# Antibody variants against a ChsH2 OB-fold protein

The target is a ChsH2 C-terminal OB-fold domain-containing protein from Bacillaceae.

Target sequence: MTITAKYCNNCNYILHADKNHCASCFSDDLETKELKGLGEVYSYTKIHAAPKDYADIAPYYIVLIDLDEGLRITGRYIGESVEINQKVKVDNVDKNAYIFKALEE

Starting antibody Fv, numbered sequentially along its heavy (HC) and light (LC) chains: VH: QLQLQESGPGLVKPSETLTLTCTVSGGSISGGGGLFVWIRQPPGKGLEWIGHINLLGNTNYNPSLKSRVTVSVDTSKNQFSLKLNSVAATDTALYYCARVQRSDGIPVEEIWGQGTLVTVSS VL: QSALTQPASVSGSPGQSITISCTGTSSDIGGSLRFSWYQQHPGKAPELMIYKASSRPSGVSDRFSGSKSGNTASLTISGLQAEDEADYYCSSPTKKGYIVFGGGTKLTVL

Predicted starting complex, target first:
């Protein structure tokens, strides 16, 4: 499983997949890149009471992940607990979100 | 808060290779991404961009220096480095490292080291 | 510095507004929102004052404003103060992705 991102061919900047222009140089010469999906937890929050469409999956963690390639991305986390700086890997995509799990080593 | 510190020789002989290292502290070099940059300033003169690297290993260099310069990153040591071959007196300058982060969902940050003076002299 | 041209010096009195210009060659720089401005006091590293032509980083006074028209960027300092006396550099990526700096402008507060 990989994470889709954008790469600026003009200045080497790495961006989220929904961008049409480089945040650094404003070039539109962007290439889609697939990132490994390995990273560390930057922050998290536990969601106890979700909107109706998500009520069947509450409680769950929303995480910000610093990917090894240098992009911070939002996702959900599978596990009983999560810690800042914990090593994680992308597992799948569900309900338009990347789902992360602990990196077992 | 990330901090950057240049290290390397203060004196280099002409025709030798200058190697400088920028050590990142206060966080991981991988955190938040961005570009890792080398800039220099000859005494009493303006700023000159040397080159930069991303965490995928892609580089971009000042065309006037490209034949002599290499920038590299070592995430395991939380460092990035500059190598400048065949130095001459005109390479005497204050050398800065910097991290430029202006990406989405991440606070805008530009962090410079304090600079290290390199003198090229016999 | 052939790609970005700045005046060598500008001066102003306390309380006045001054503007520093930065003009690029049209083939490499034109039409961009990419201009940055740096302030450098003697013996200090440069500090980012403006990015993307008109945006201020957190902690930079709103007395500093940036604008652009075509290939020319402008840094305006309003309510000029003695501590604004410094060297000012513009910069921009080129269409080839490498970065250029202007030659710098020395601001004197009289």

Every structure and binding outcome here is computed rather than measured.

## HC D104G

Problem: Does HC D104G make the antibody stick better to the target?

Solution: No, predicted binding gets worse. HC Asp104, in CDR-H3, forms a salt bridge with target Lys19. Glycine removes the charge, which probably explains the loss, and the variant has no reliably placed pose.

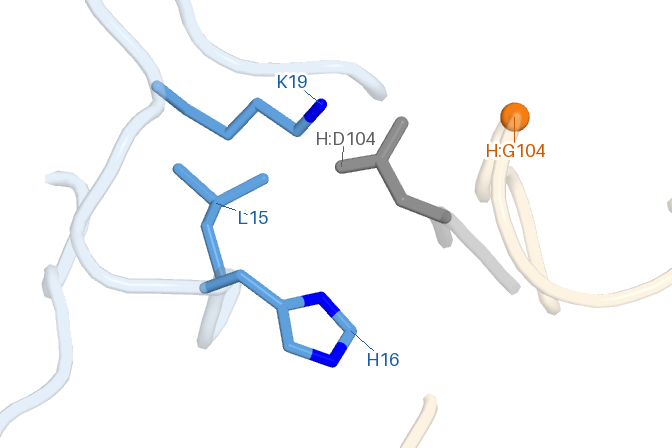
HC D104G overlaid on the parent pose, with the old side chain gray, the new residue orange and target Leu15, His16 and Lys19 blue. Throughout, dashed lines are the polar contacts of just the one model drawn; the text follows the consensus of the predictions, so the two can differ.

## LC K52W

Problem: What does LC K52W do to binding?

Solution: It enhances predicted binding. LC Lys52, in CDR-L2, only grazes target Ala23, whereas tryptophan packs against it and hydrogen-bonds to its backbone. A broad ring with its own hydrogen-bond donor seems to suit this spot.

Elsewhere, HC Ser30 and LC Arg34 gain hydrogen bonds to the backbones of target Asp68 and Ala23, respectively. HC Arg102 gains packing on target Ser24, while HC Asn54 loses packing on target Asn12. This variant becomes the parent sequence.

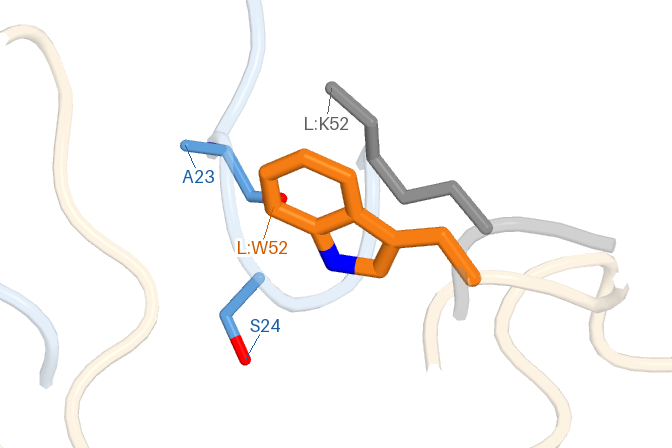
LC K52W beside target Ala23 and Ser24.

## HC D104N

Problem: Does HC D104N hurt or help binding?

Solution: It hurts predicted binding badly. In this parent, HC Asp104 only brushes target Lys19 and Ala23, yet the similarly sized asparagine leaves no dependable pose. Such light contacts do not explain the loss, though negative charge near target Lys19 may matter.

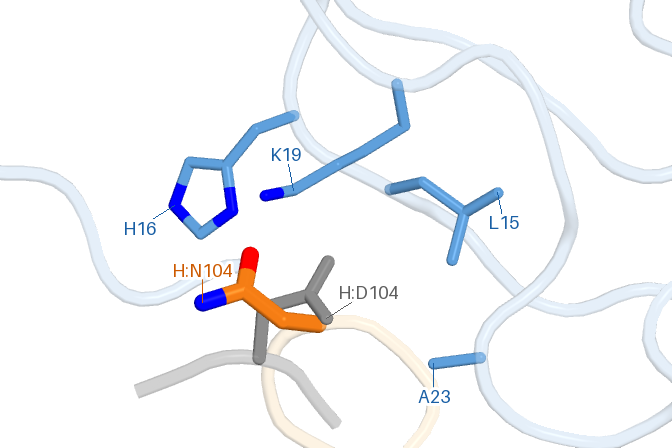
HC D104N overlaid on the parent pose, with target Leu15, His16, Lys19 and Ala23.

## HC R102I

Problem: Does HC R102I make the complex less stable?

Solution: Yes, the modelled complex is far less stable. HC Arg102, in CDR-H3, rests against target Tyr13 and Ser24, and its backbone hydrogen-bonds to that tyrosine. Shorter, branched and uncharged, isoleucine may be unable to span this polar site, and the pose becomes uncertain.

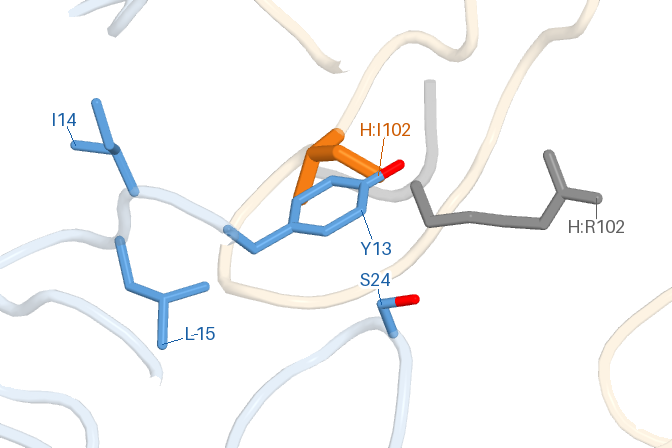
HC R102I overlaid on the parent pose, with target Tyr13, Ile14, Leu15 and Ser24.

## HC G34I

Problem: Does HC G34I give the antibody a better grip?

Solution: No, predicted binding is much worse. HC Gly34, in CDR-H1, lightly touches target Tyr13 and Gly70. Isoleucine yields no convincing pose, suggesting that there is little room here or that the loop needs glycine's backbone freedom.

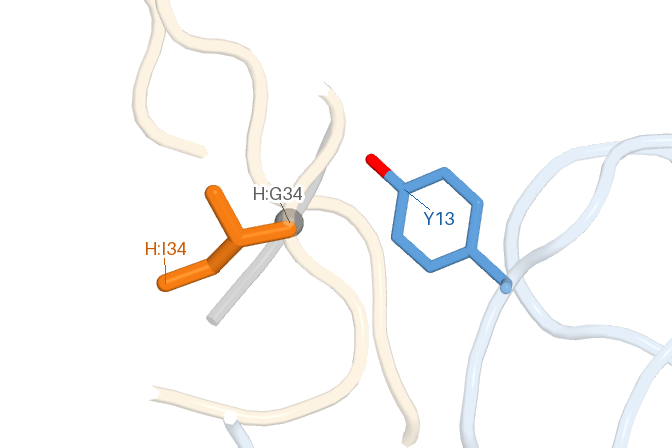
HC G34I overlaid on the parent pose, with target Tyr13.

## HC R102G

Problem: How does HC R102G affect binding?

Solution: It severely impairs predicted binding, and the antibody cannot be placed with confidence. Glycine could in principle keep the backbone hydrogen bond to target Tyr13. The likelier cost is losing arginine's packing against target Tyr13 and Ser24, or loosening the loop.

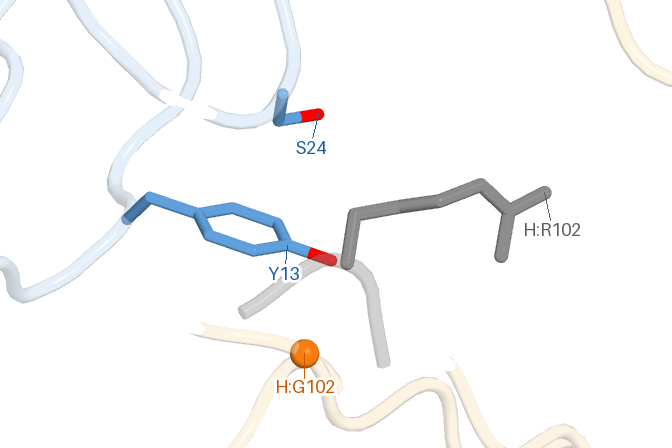
HC R102G beside target Tyr13 and Ser24.

## HC R102M

Problem: Is HC R102M a help or a hindrance?

Solution: It is predicted to be a major hindrance. Methionine is long and flexible like arginine, yet no reliable pose against target Tyr13 and Ser24 emerges. Arginine's charged, hydrogen-bonding tip may therefore matter as well as its reach.

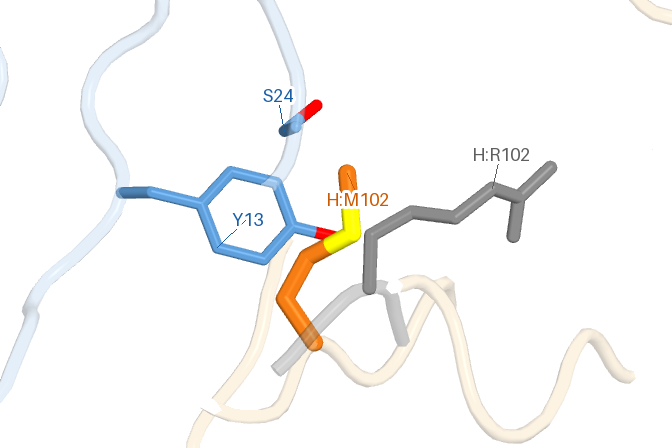
HC R102M overlaid on the parent pose, with target Tyr13 and Ser24.

## HC G34F

Problem: Does HC G34F destabilize the association?

Solution: Yes, the computed association is far less stable. Glycine's glancing contacts with target Tyr13 and Gly70 give way to an uncertain pose. Phenylalanine can stack with tyrosine, but here its bulk may crowd the loop.

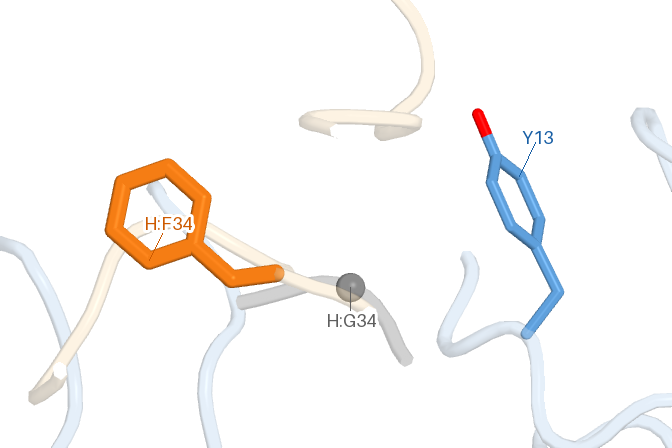
HC G34F beside target Tyr13.

## HC G32Y

Problem: Does the antibody hold on better with HC G32Y?

Solution: No, binding is expected to worsen. HC Gly32, in CDR-H1, skims target Asp66, Gly70 and Arg72, while tyrosine keeps only a faint contact with Gly70. The ring adds no firm packing and may push the loop away.

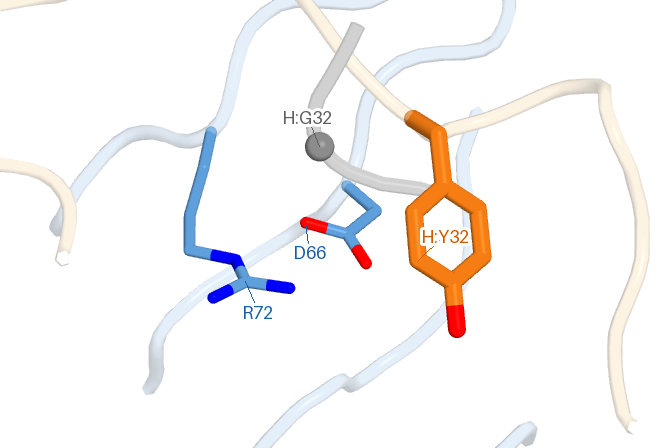
HC G32Y beside target Asp66 and Arg72.

## HC L55F

Problem: What effect does HC L55F have on binding?

Solution: It impairs predicted binding. HC Leu55, in CDR-H2, lies against target Glu69, and phenylalanine extends that packing to target Gly70. However, HC Leu56 loses its packing on target Glu69. Hydrogen bonds also disappear between HC Ser30 and the target Asp68 backbone, and between the HC Val100 backbone and target Tyr13. The larger ring seems to fit at the expense of other contacts.

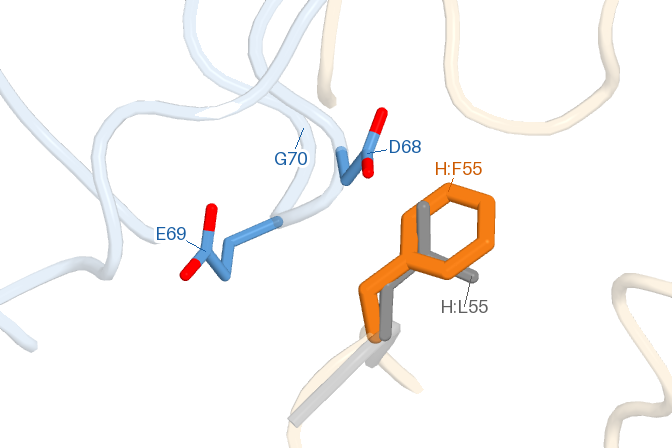
HC L55F beside target Asp68, Glu69 and Gly70.

## HC G34Y

Problem: Does HC G34Y help or hurt?

Solution: It hurts greatly in the prediction. Where glycine sits lightly against target Tyr13 and Gly70, tyrosine gives no trustworthy pose. Its hydroxyl apparently cannot offset the bulk it shares with phenylalanine.

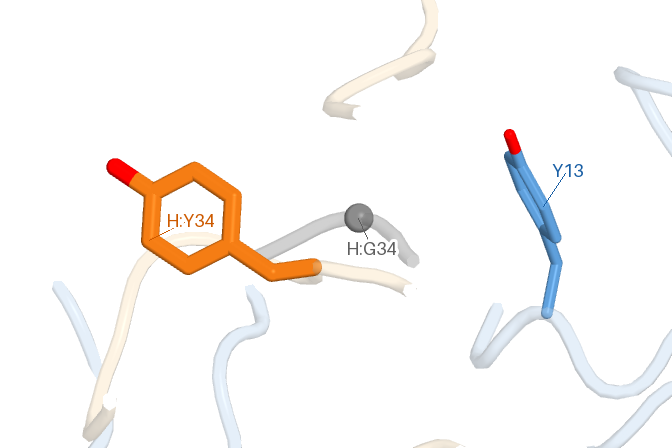
HC G34Y beside target Tyr13.

## HC G31R

Problem: Is the complex less stable with HC G31R?

Solution: No, it is predicted to be more stable. HC Gly31, in CDR-H1, scarcely reaches target Asp66, whereas arginine packs against both Asp66 and Tyr42 on the target. Its length probably helps, and its charge may suit the acidic neighbor, although no salt bridge appears.

The gain comes despite losing the hydrogen bonds from HC Ser30 to target Asp68 and from HC Val100 to target Tyr13, along with HC Arg102's packing on that tyrosine. HC G31R joins LC K52W in the parent sequence.

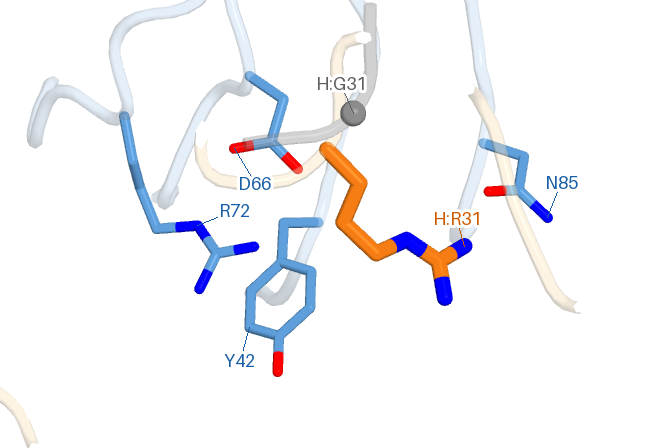
HC G31R beside target Tyr42, Asp66, Arg72 and Asn85.

## HC Q101Y

Problem: Does HC Q101Y make the antibody bind more tightly?

Solution: No, modelled binding weakens. At this CDR-H3 position, glutamine and tyrosine both just graze target Tyr13. HC Ser30 regains its hydrogen bond to the target Asp68 backbone and HC Leu56 gains packing on target Lys33, so the contacts do not explain the decline.

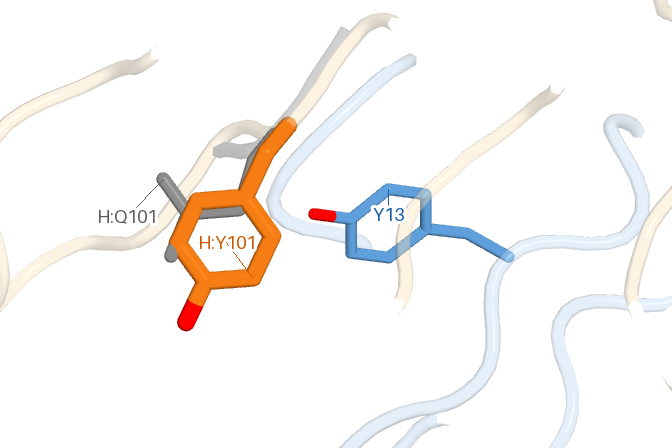
HC Q101Y beside target Tyr13.

## HC G34Y in the presence of HC Arg31

Problem: What does HC G34Y do now that the parent sequence carries HC Arg31?

Solution: It again sharply impairs predicted binding. Glycine still brushes target Tyr13 and Gly70, and tyrosine still leaves the pose unresolved. The nearby arginine does not appear to make this position more tolerant.

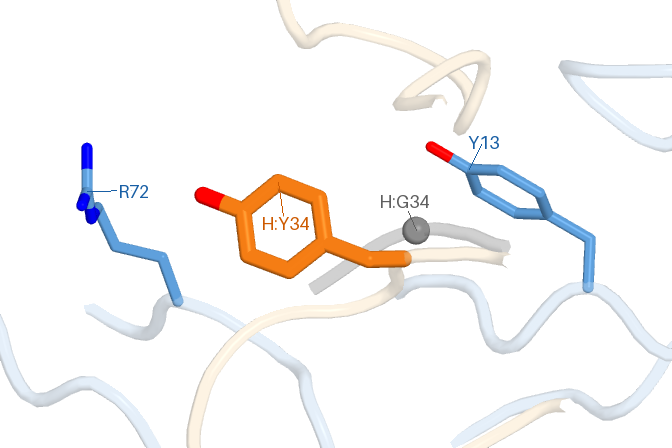
HC G34Y overlaid on the parent pose, with target Tyr13 and Arg72.

## HC G105D

Problem: Does HC G105D hurt binding or help it?

Solution: It helps predicted binding. HC Gly105, in CDR-H3, has no consistent contact with the target. Aspartate packs against target His16, hydrogen-bonds to it and forms a salt bridge with target Lys19, while HC Asp104 loses its own bridge to that lysine. The acid seems better placed at HC position 105, where it reaches both partners. The mutation is kept.

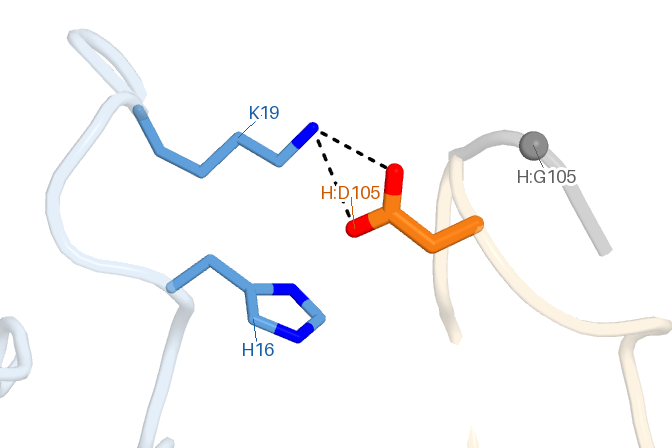
HC G105D beside target His16 and Lys19.

## HC G34E

Problem: Does HC G34E make the association less stable?

Solution: Yes, predicted stability falls steeply. Glycine's slight contacts with target Tyr13 and Gly70 give way to a poorly defined pose. An acidic side chain fares like the branched and aromatic ones, which points to space or backbone shape as the constraint.

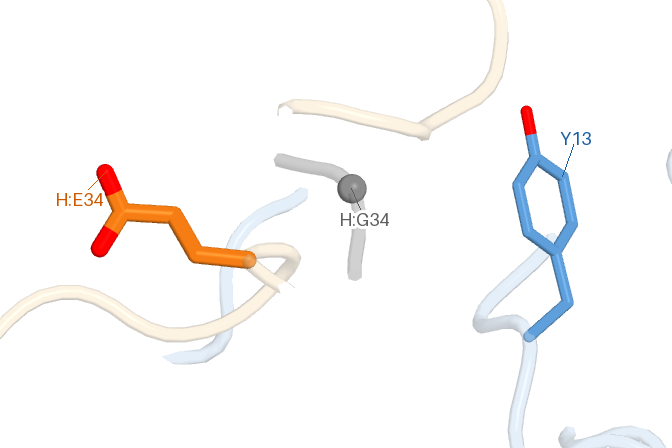
HC G34E beside target Tyr13.

## What this target wants from a binder

The best design combines LC K52W, HC G31R and HC G105D, and is predicted to bind far better than the start, with a confidently modelled interface.

Final sequence: VH: QLQLQESGPGLVKPSETLTLTCTVSGGSISRGGGLFVWIRQPPGKGLEWIGHINLLGNTNYNPSLKSRVTVSVDTSKNQFSLKLNSVAATDTALYYCARVQRSDDIPVEEIWGQGTLVTVSS VL: QSALTQPASVSGSPGQSITISCTGTSSDIGGSLRFSWYQQHPGKAPELMIYWASSRPSGVSDRFSGSKSGNTASLTISGLQAEDEADYYCSSPTKKGYIVFGGGTKLTVL

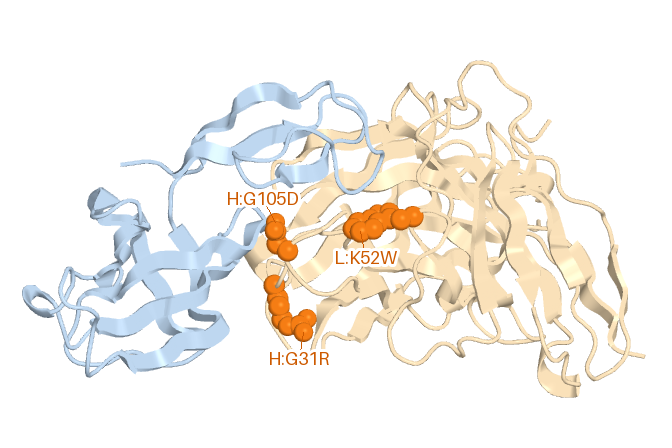
The whole final complex, with the target pale blue, the antibody pale orange and the side chains from LC K52W, HC G31R and HC G105D as orange spheres.

The predictions favor side chains that turn faint or absent contacts into firm ones. These are a large aromatic hydrogen-bond donor, LC Trp52, against target Ala23; a long basic residue, HC Arg31, against target Tyr42; and an acid, HC Asp105, beside target His16 and Lys19.

They also favor keeping HC Arg102, which in the final complex packs against target Ala23 and Ser24 and hydrogen-bonds through its backbone to target Tyr13. Leucine is preferred to phenylalanine at HC position 55, beside target Glu69. HC Asp104 beats both neutral replacements, though neither is tested alongside HC Asp105.

Other contacts come from positions that no variant probes. HC His52, Asn54 and Asn60 and the backbones of LC Thr94 and Gly97 hydrogen-bond along target Asn10 to Asn12, while LC Arg34 lies across target Ser24 to Phe26.

The predictions disfavor replacing HC Gly34, whether with a branched, aromatic or acidic residue. They also disfavor tyrosine in place of HC Gln101 or HC Gly32, the latter of which ends up hydrogen-bonded through its backbone to target Asp66. Added bulk seems to pay only where the loop has room and the side chain finds a suitable partner.